The binder covered a mostly helical patch on a kinase from Microbacteriaceae, where two helices and the loop between them presented nonpolar side chains alongside a tyrosine, a lysine and a glutamine. The binder was a 76-residue minibinder. All structures and binding outcomes described here were computed, not measured.

Target sequence: MLVQVCGLPGSGKSTLSSALADALSAPSLRVDAIEAAMWKYGIPRSQSGIAAYSVMHALAVPDLRRGLTVVADAVSGVEAARAGWVSTAEAAGVPLRVVEVVCPDLEEHRRRVEERENDLPGFVLPTWDEVERVRAEYEPRTDERLVVDSTRPLEETVREALDFVRGLS

Starting binder sequence: MSLLEALEEYRALLDEVYEAAEGDPEMRKDVRGIYGFVRTTMEVLEADPNPEPFDVRVIRAVIAYFSEIFREYLAR

Here is the predicted structure of the unmutated complex.
């Protein structure tokens, strides 16, 4: 299956997606790691955003077709990005599971963004102002998905995500 | 096809699009950005002929993505 972990930058996506991939023994993909590689090889930052999603889809499909679960960590803030994950799952002939990570405590969210250590060589972490712009552009959604509050203990949120992903397969 | 062969075919496609985009400054700007990708990728590969497998997967996927866009442009 394809597991898409989405939400705003700094919401706790990478923490949950890493723990979920470990529990599932699944390969994982991070859009930020793909963008960092694209920049390393000279793709301008003005051209990397949408292209990184297409690259991520192309990397996921072979693993999905081999019967592996893939965990994909990306903001997916607009309908075009969300539709791309649906199309990718369909192309691979697998179910899609969406886990949206939210951090509803604004002060905590800001602190996470501003205090985050960069674990991706060559990636430039977003500023709070950039996250607020992403928030303003983040479209409402009504699709079937799990919404996880990342201010809760990680072990609880991982359990909830595992139950959701496994209960629907 | 080797990665270097793929980059050479891709560069030839960029040349074709650049010529076809006379009078289209936005497309020519986009093509110039992608020439930079070809140049930087060749320079990195010359310095380290054994790149990380993840990087190779990303490079090949980038070539495929932009090639589709550019071939569609030429088909207009």
């Amino acid at each position: 299956m394809l597991v898409q972990v989405c939400g705003l930058p700094g919401s706790g996506k990478s923490t949950l997606s890493s723990a979920l991939a470990d529990a599932l023994s699944a390969p994982s993909l991070r859009v930020d790691a793909i963008e960092a590689a694209m920049w390393k090889y000279g793709i301008p930052r003005s051209q990397s955003g949408i292209a990184a999603y297409s690259v991520m889809h192309a990397l996921a499909v072979p693993d999905l077709r081999r019967g592996l679960t893939v965990v994909a960590d990306a903001v997916s803030g607009v309908e075009a990005a969300r539709a791309g994950w649906v199309s990718t799952a369909e192309a691979a002939g697998v179910p899609l599971r969406v886990v949206e990570v939210v951090c509803p405590d604004l002060e905590e969210h800001r602190r996470r963004v501003e205090e985050r250590e960069n674990d991706l060589p060559g990636f430039v972490l977003p500023t709070w102002d950039e996250v607020e712009r992403v928030r303003a552009e983040y479209e409402p959604r009504t699709d079937e998905r799990l919404v996880v509050d990342s201010t809760r203990p990680l072990e609880e949120t991982v359990r909830e995500a595992l139950d959701f992903v496994r209960g629907l397969s | 096809m080797s990665l270097l062969e793929a980059l050479e075919e891709y560069r030839a496609l960029l040349d074709e699009v650049y010529e076809a985009a006379e009078g289209d400054p936005e497309m020519r700007k986009d093509v110039r950005g992608i020439y930079g990708f070809v140049r930087t990728t060749m320079e990195v590969l010359e310095a380290d002929p054994n790149p990380e497998p993840f990087d190779v997967r990303v490079i090949r996927a980038v070539i495929a993505y932009f090639s589709e866009i550019f071939r569609e442009y030429l088909a207009r």

In the starting model, target Y41 lay among binder residues F37, T40, T41 and V44 from helix 2 and D55 and I59 from helix 3. Binder D55 also hydrogen-bonded to that tyrosine and formed a salt bridge with target K40. Other helix 3 residues lay against largely nonpolar target surface.

## Mutant 1: F54W

Binder F54, in helix 3, rested against target A33 and I34. F54W was computed against the starting design, and the outcome was negative for binding.

The tryptophan kept those contacts and also reached target L29 and L59, while binder R57 lost its hydrogen bond to the backbone of target L59. The larger ring may have disturbed the seating of helix 3, touching more surface but fitting it less well. F54 was retained.

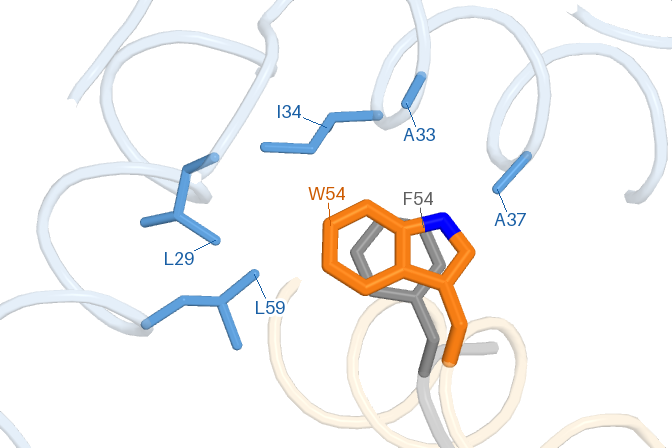
F54W beside target L29, A33, I34, A37 and L59, with the old side chain in gray, the new one in orange and target residues in blue. These views use one predicted model apiece and draw its polar contacts as dashes; only those that persist from model to model count as bonds in the text.

## Mutant 2: V44A

Binder V44, in helix 2, was part of the cluster around target Y41. The V44A form of the binder was predicted to grip the target more tightly.

Alanine still touched Y41, so the contacts alone did not explain the gain. Alanine favors a helix more than the beta-branched valine does, and its smaller size may also have eased the fit around the ring. V44A was carried forward.

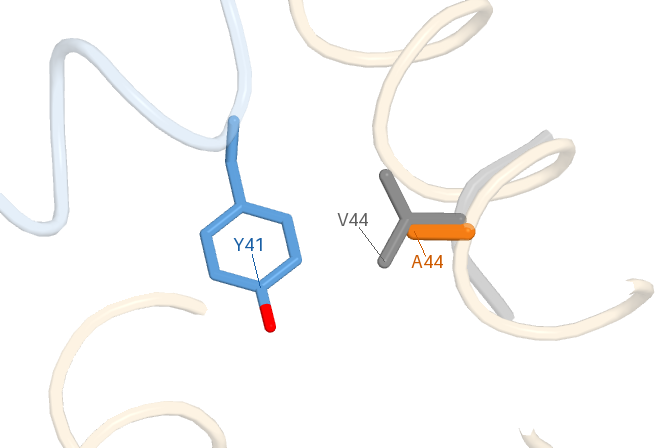
V44A beside target Y41.

## Mutant 3: P51L

Binder P51, in the loop before helix 3, only grazed target Y41. Given P51L, the model expected improved binding relative to the best design so far.

Leucine packed against the tyrosine, and binder V58 gained a contact with target I34. The longer nonpolar side chain probably covered a part of the ring that proline could hardly reach. P51L was kept along with V44A.

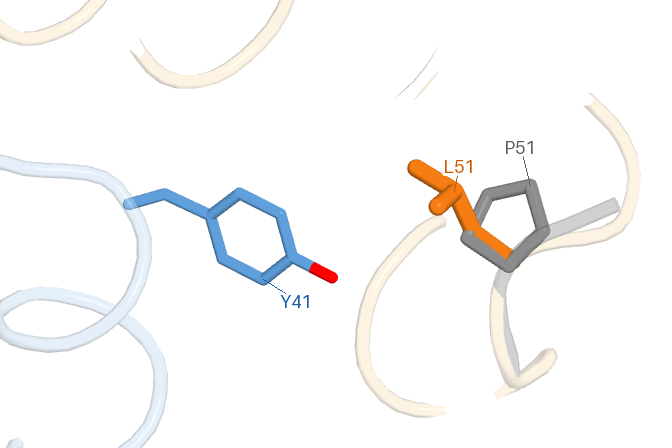
P51L next to target Y41.

## Mutant 4: V62S

Binder V62, in helix 3, lay against target M38 and I43. For V62S, the predicted binding verdict was favorable.

Serine made only glancing contact with target M38, I43 and V55. Elsewhere, binder I34 met target Q47 and binder F66 met target I43, while binder R57 lost its hydrogen bond to the target L59 backbone. Giving up nonpolar contact usually has a cost, but here a smaller residue may have let the binder settle toward the target loop. V62S was carried forward.

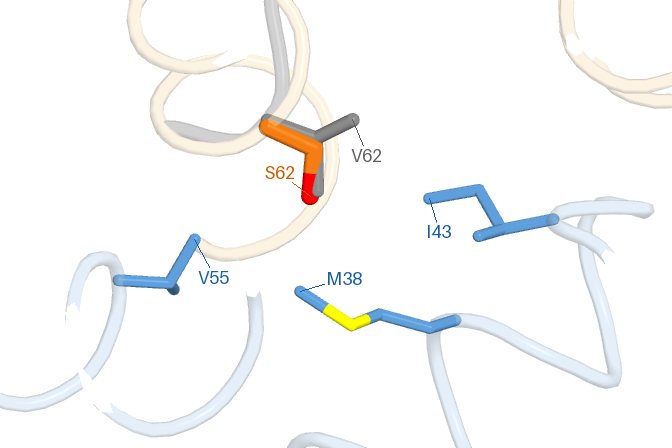
V62S with target M38, I43 and V55.

## Mutant 5: D30L

Binder D30, in helix 2, made a backbone hydrogen bond to target Q47. Computed against the best design so far, D30L came out flat for binding.

Leucine leaned on Q47 in place of that bond. Binder F66 also gained contact with Q47, while binder I34 lost it. These exchanges around the same glutamine may have cancelled out, and D30 stayed.

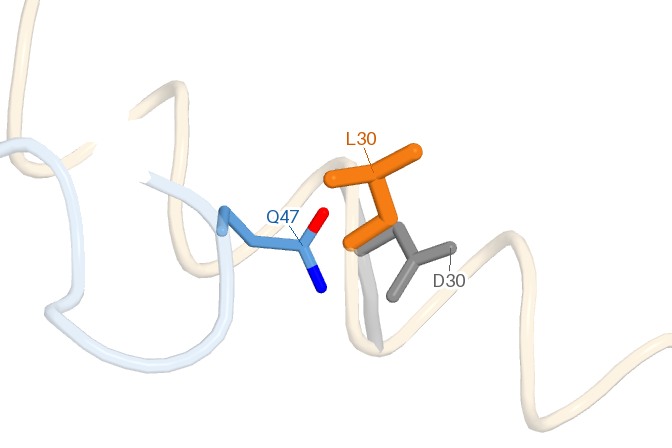
D30L beside target Q47.

## Mutant 6: I34Q

Binder I34, in helix 2, made a packing contact with target Q47. In the model, the I34Q form held the target more tightly than the best design so far.

The new glutamine hydrogen-bonded to Q47. Binder F66 also reached Q47, and binder R57 regained its bond to the target L59 backbone. An amide can both donate and accept hydrogen bonds, which probably suited this polar partner better than isoleucine's hydrocarbon did. I34Q joined V44A, P51L and V62S.

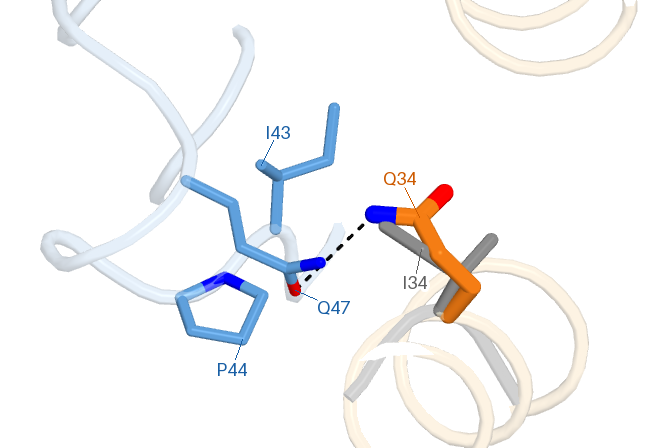
I34Q with target I43, P44 and Q47.

## Mutant 7: D30L alongside Q34

With Q34 now in the binder, D30 still made its backbone hydrogen bond to target Q47. Given D30L in this setting, the model expected binding to be essentially unaltered.

This time leucine both kept the bond and packed against Q47, but binder F66 lost contact with target I43. Leucine offered no net advantage in either background, suggesting that this side chain mattered little. D30 was again retained.

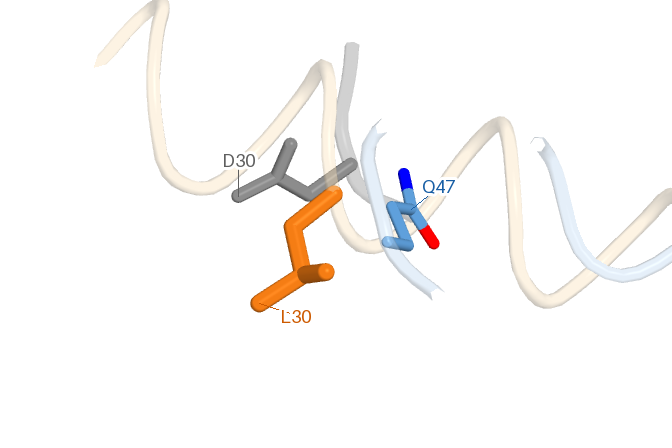
D30L in the Q34 background, next to target Q47.

## Mutant 8: V58H

Binder V58, in helix 3, sat against target I34 and A37. For V58H, the computed verdict on binding was strongly unfavorable.

The mutant could not be placed reliably on the target, so no new contacts could be assigned. Histidine is larger and more polar than valine, and probably could neither fit this nonpolar spot nor find hydrogen-bonding partners there. V58 was kept.

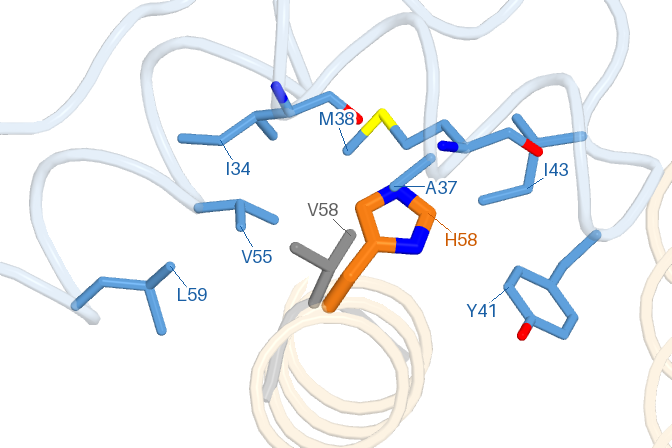
V58H laid onto the earlier design's pose, among target I34, A37, M38, Y41, I43, V55 and L59.

## Mutant 9: L51F

Binder L51, the loop residue introduced earlier, rested on target Y41. L51F was computed against the best design so far, and the outcome was flat for binding.

Phenylalanine touched the same tyrosine. A sizable nonpolar side chain seemed to be enough, with no extra benefit from an aromatic ring. L51 stayed.

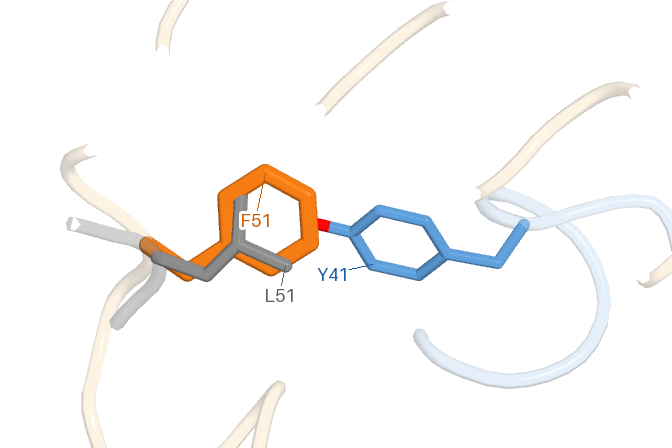
L51F beside target Y41.

## Mutant 10: I59V

Binder I59 contacted target Y41 from helix 3. The I59V form was predicted to grip the target about as tightly as the best design so far.

Valine preserved the contact despite being one carbon smaller, so the extra reach of isoleucine appeared unnecessary. The mutation was not carried forward.

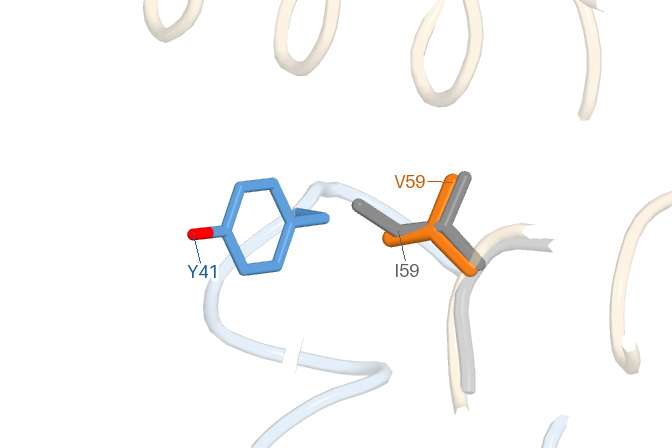
I59V next to target Y41.

## Mutant 11: G33S

Binder G33, in helix 2, only brushed target G42, P44 and Q47. Given G33S, the model expected much the same binding as before.

Serine settled against target P44, while the backbone hydrogen bond from binder D30 to target Q47 disappeared. A small gain may have offset a small loss. G33 remained.

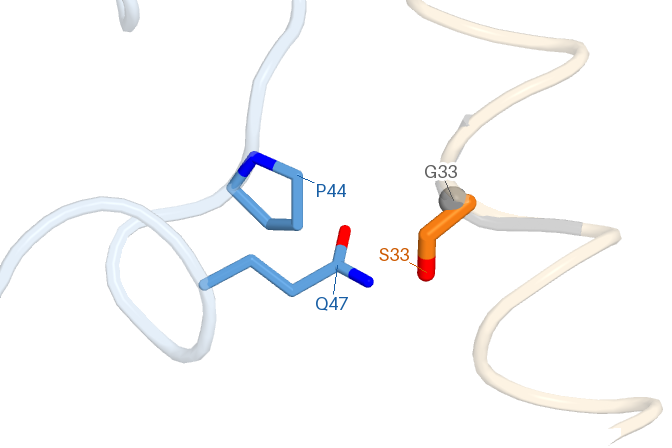
G33S with target P44 and Q47.

## Mutant 12: G33Q

The same binder glycine, scarcely in contact with the target loop, was next replaced by glutamine. For G33Q, the predicted binding verdict was neutral.

Glutamine lay against target P44 and Q47 and hydrogen-bonded to target S46. As with serine, added contact brought no clear benefit, perhaps because it only repaid the cost of ordering a polar side chain and removing water from it. G33 was kept.

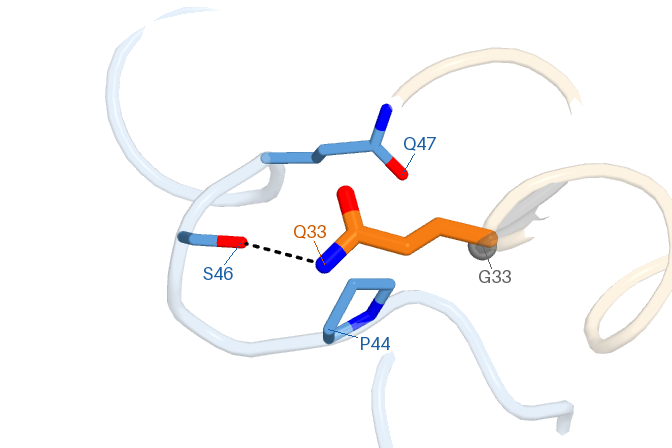
G33Q with target P44, S46 and Q47.

## Mutant 13: T40F

Binder T40, in helix 2, touched target Y41 and G42. Computed against the best design so far, T40F was flat for binding.

Phenylalanine had the same partners and found no others, so much of its added bulk may have pointed toward solvent. T40 stayed.

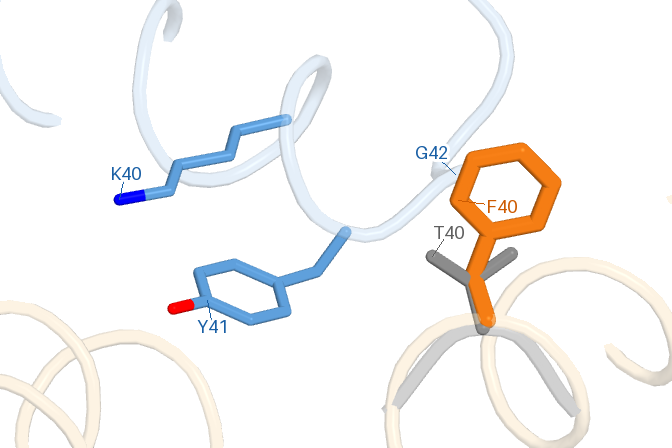
T40F beside target K40, Y41 and G42.

## Mutant 14: R57P

Binder R57, in helix 3, packed against target L59 and hydrogen-bonded to its backbone. The R57P form was modelled as holding the target about as tightly as the best design so far.

Proline lost the bond and made only faint contact with L59, suggesting that arginine's interactions contributed little. Proline often disrupts helices, and may have been tolerated because this position lay near the start of helix 3. R57 was retained.

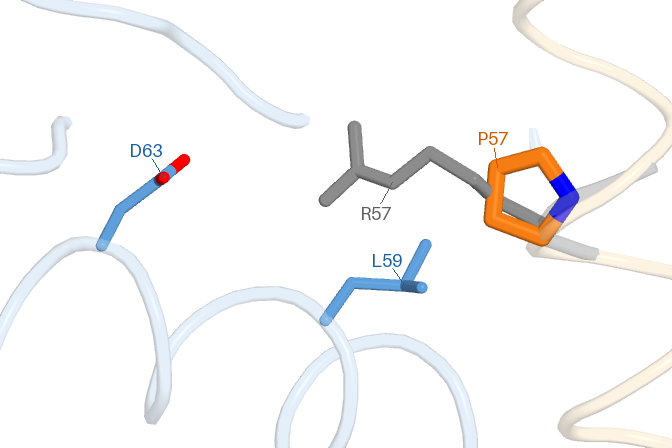
R57P with target L59 and D63.

## Mutant 15: R57Q

Binder R57, with its packing and hydrogen bond to target L59, was then changed to glutamine. Given R57Q, the model expected essentially unchanged binding.

Glutamine kept the packing without the hydrogen bond. Together with the proline result, this implied that neither the bond nor the positive charge was needed. R57 stayed.

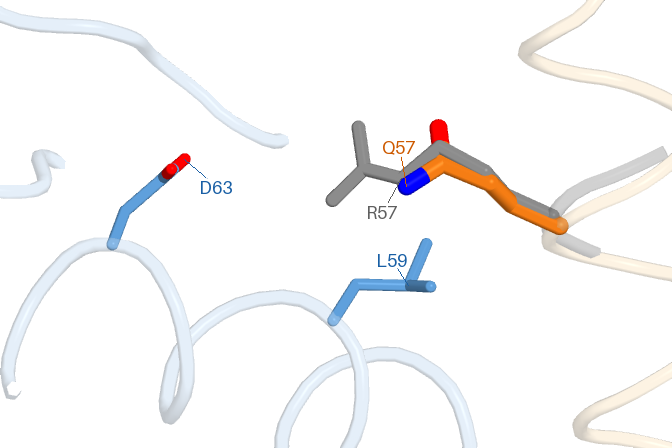
R57Q with target L59 and D63.

## The final design

The best design overall was mutant 6, which carried I34Q, V44A, P51L and V62S. Its predicted binding was far better than that of the starting design, and its interface was modelled with confidence.

Final binder sequence: MSLLEALEEYRALLDEVYEAAEGDPEMRKDVRGQYGFVRTTMEALEADPNLEPFDVRVIRASIAYFSEIFREYLAR

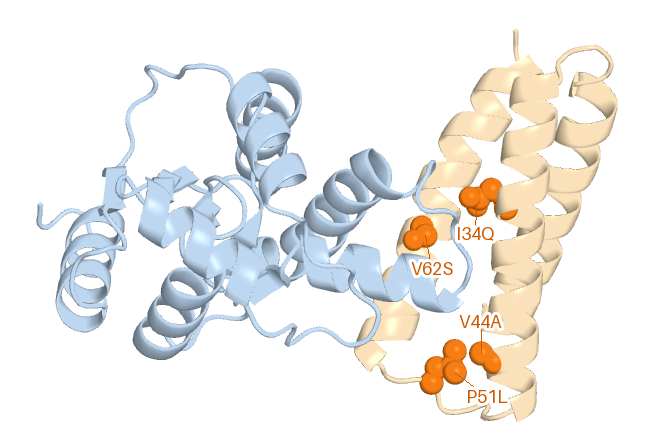
The whole final complex, with the target in pale blue, the binder in pale orange and the side chains that differ from the start as orange spheres.

## What the predictions favored

The predictions favored a binder that surrounded target Y41 with mostly nonpolar contacts. This meant a small alanine at binder position 44, leucine or phenylalanine at 51, and isoleucine or valine at 59. Binder F37, T41 and D55 also met the tyrosine, with D55 bridging to target K40, but none was mutated, so their importance was inferred from contacts alone. The same held for binder A61, Y65 and F66 farther along helix 3.

Against the target's nonpolar surface around I34 and A37, the model preferred compact valine at binder position 58 and phenylalanine at 54. Toward the target loop, it preferred serine over valine at binder position 62, and a glutamine at 34 that could hydrogen-bond to target Q47. Binder positions 30, 33, 40 and 57 accepted the replacements tried without clear gain or loss.

The changes to avoid were extra bulk at binder position 54 and, above all, a larger polar residue such as histidine at 58. Across the series, predicted binding seemed to depend more on matching each side chain's size and polarity to its spot than on adding contacts.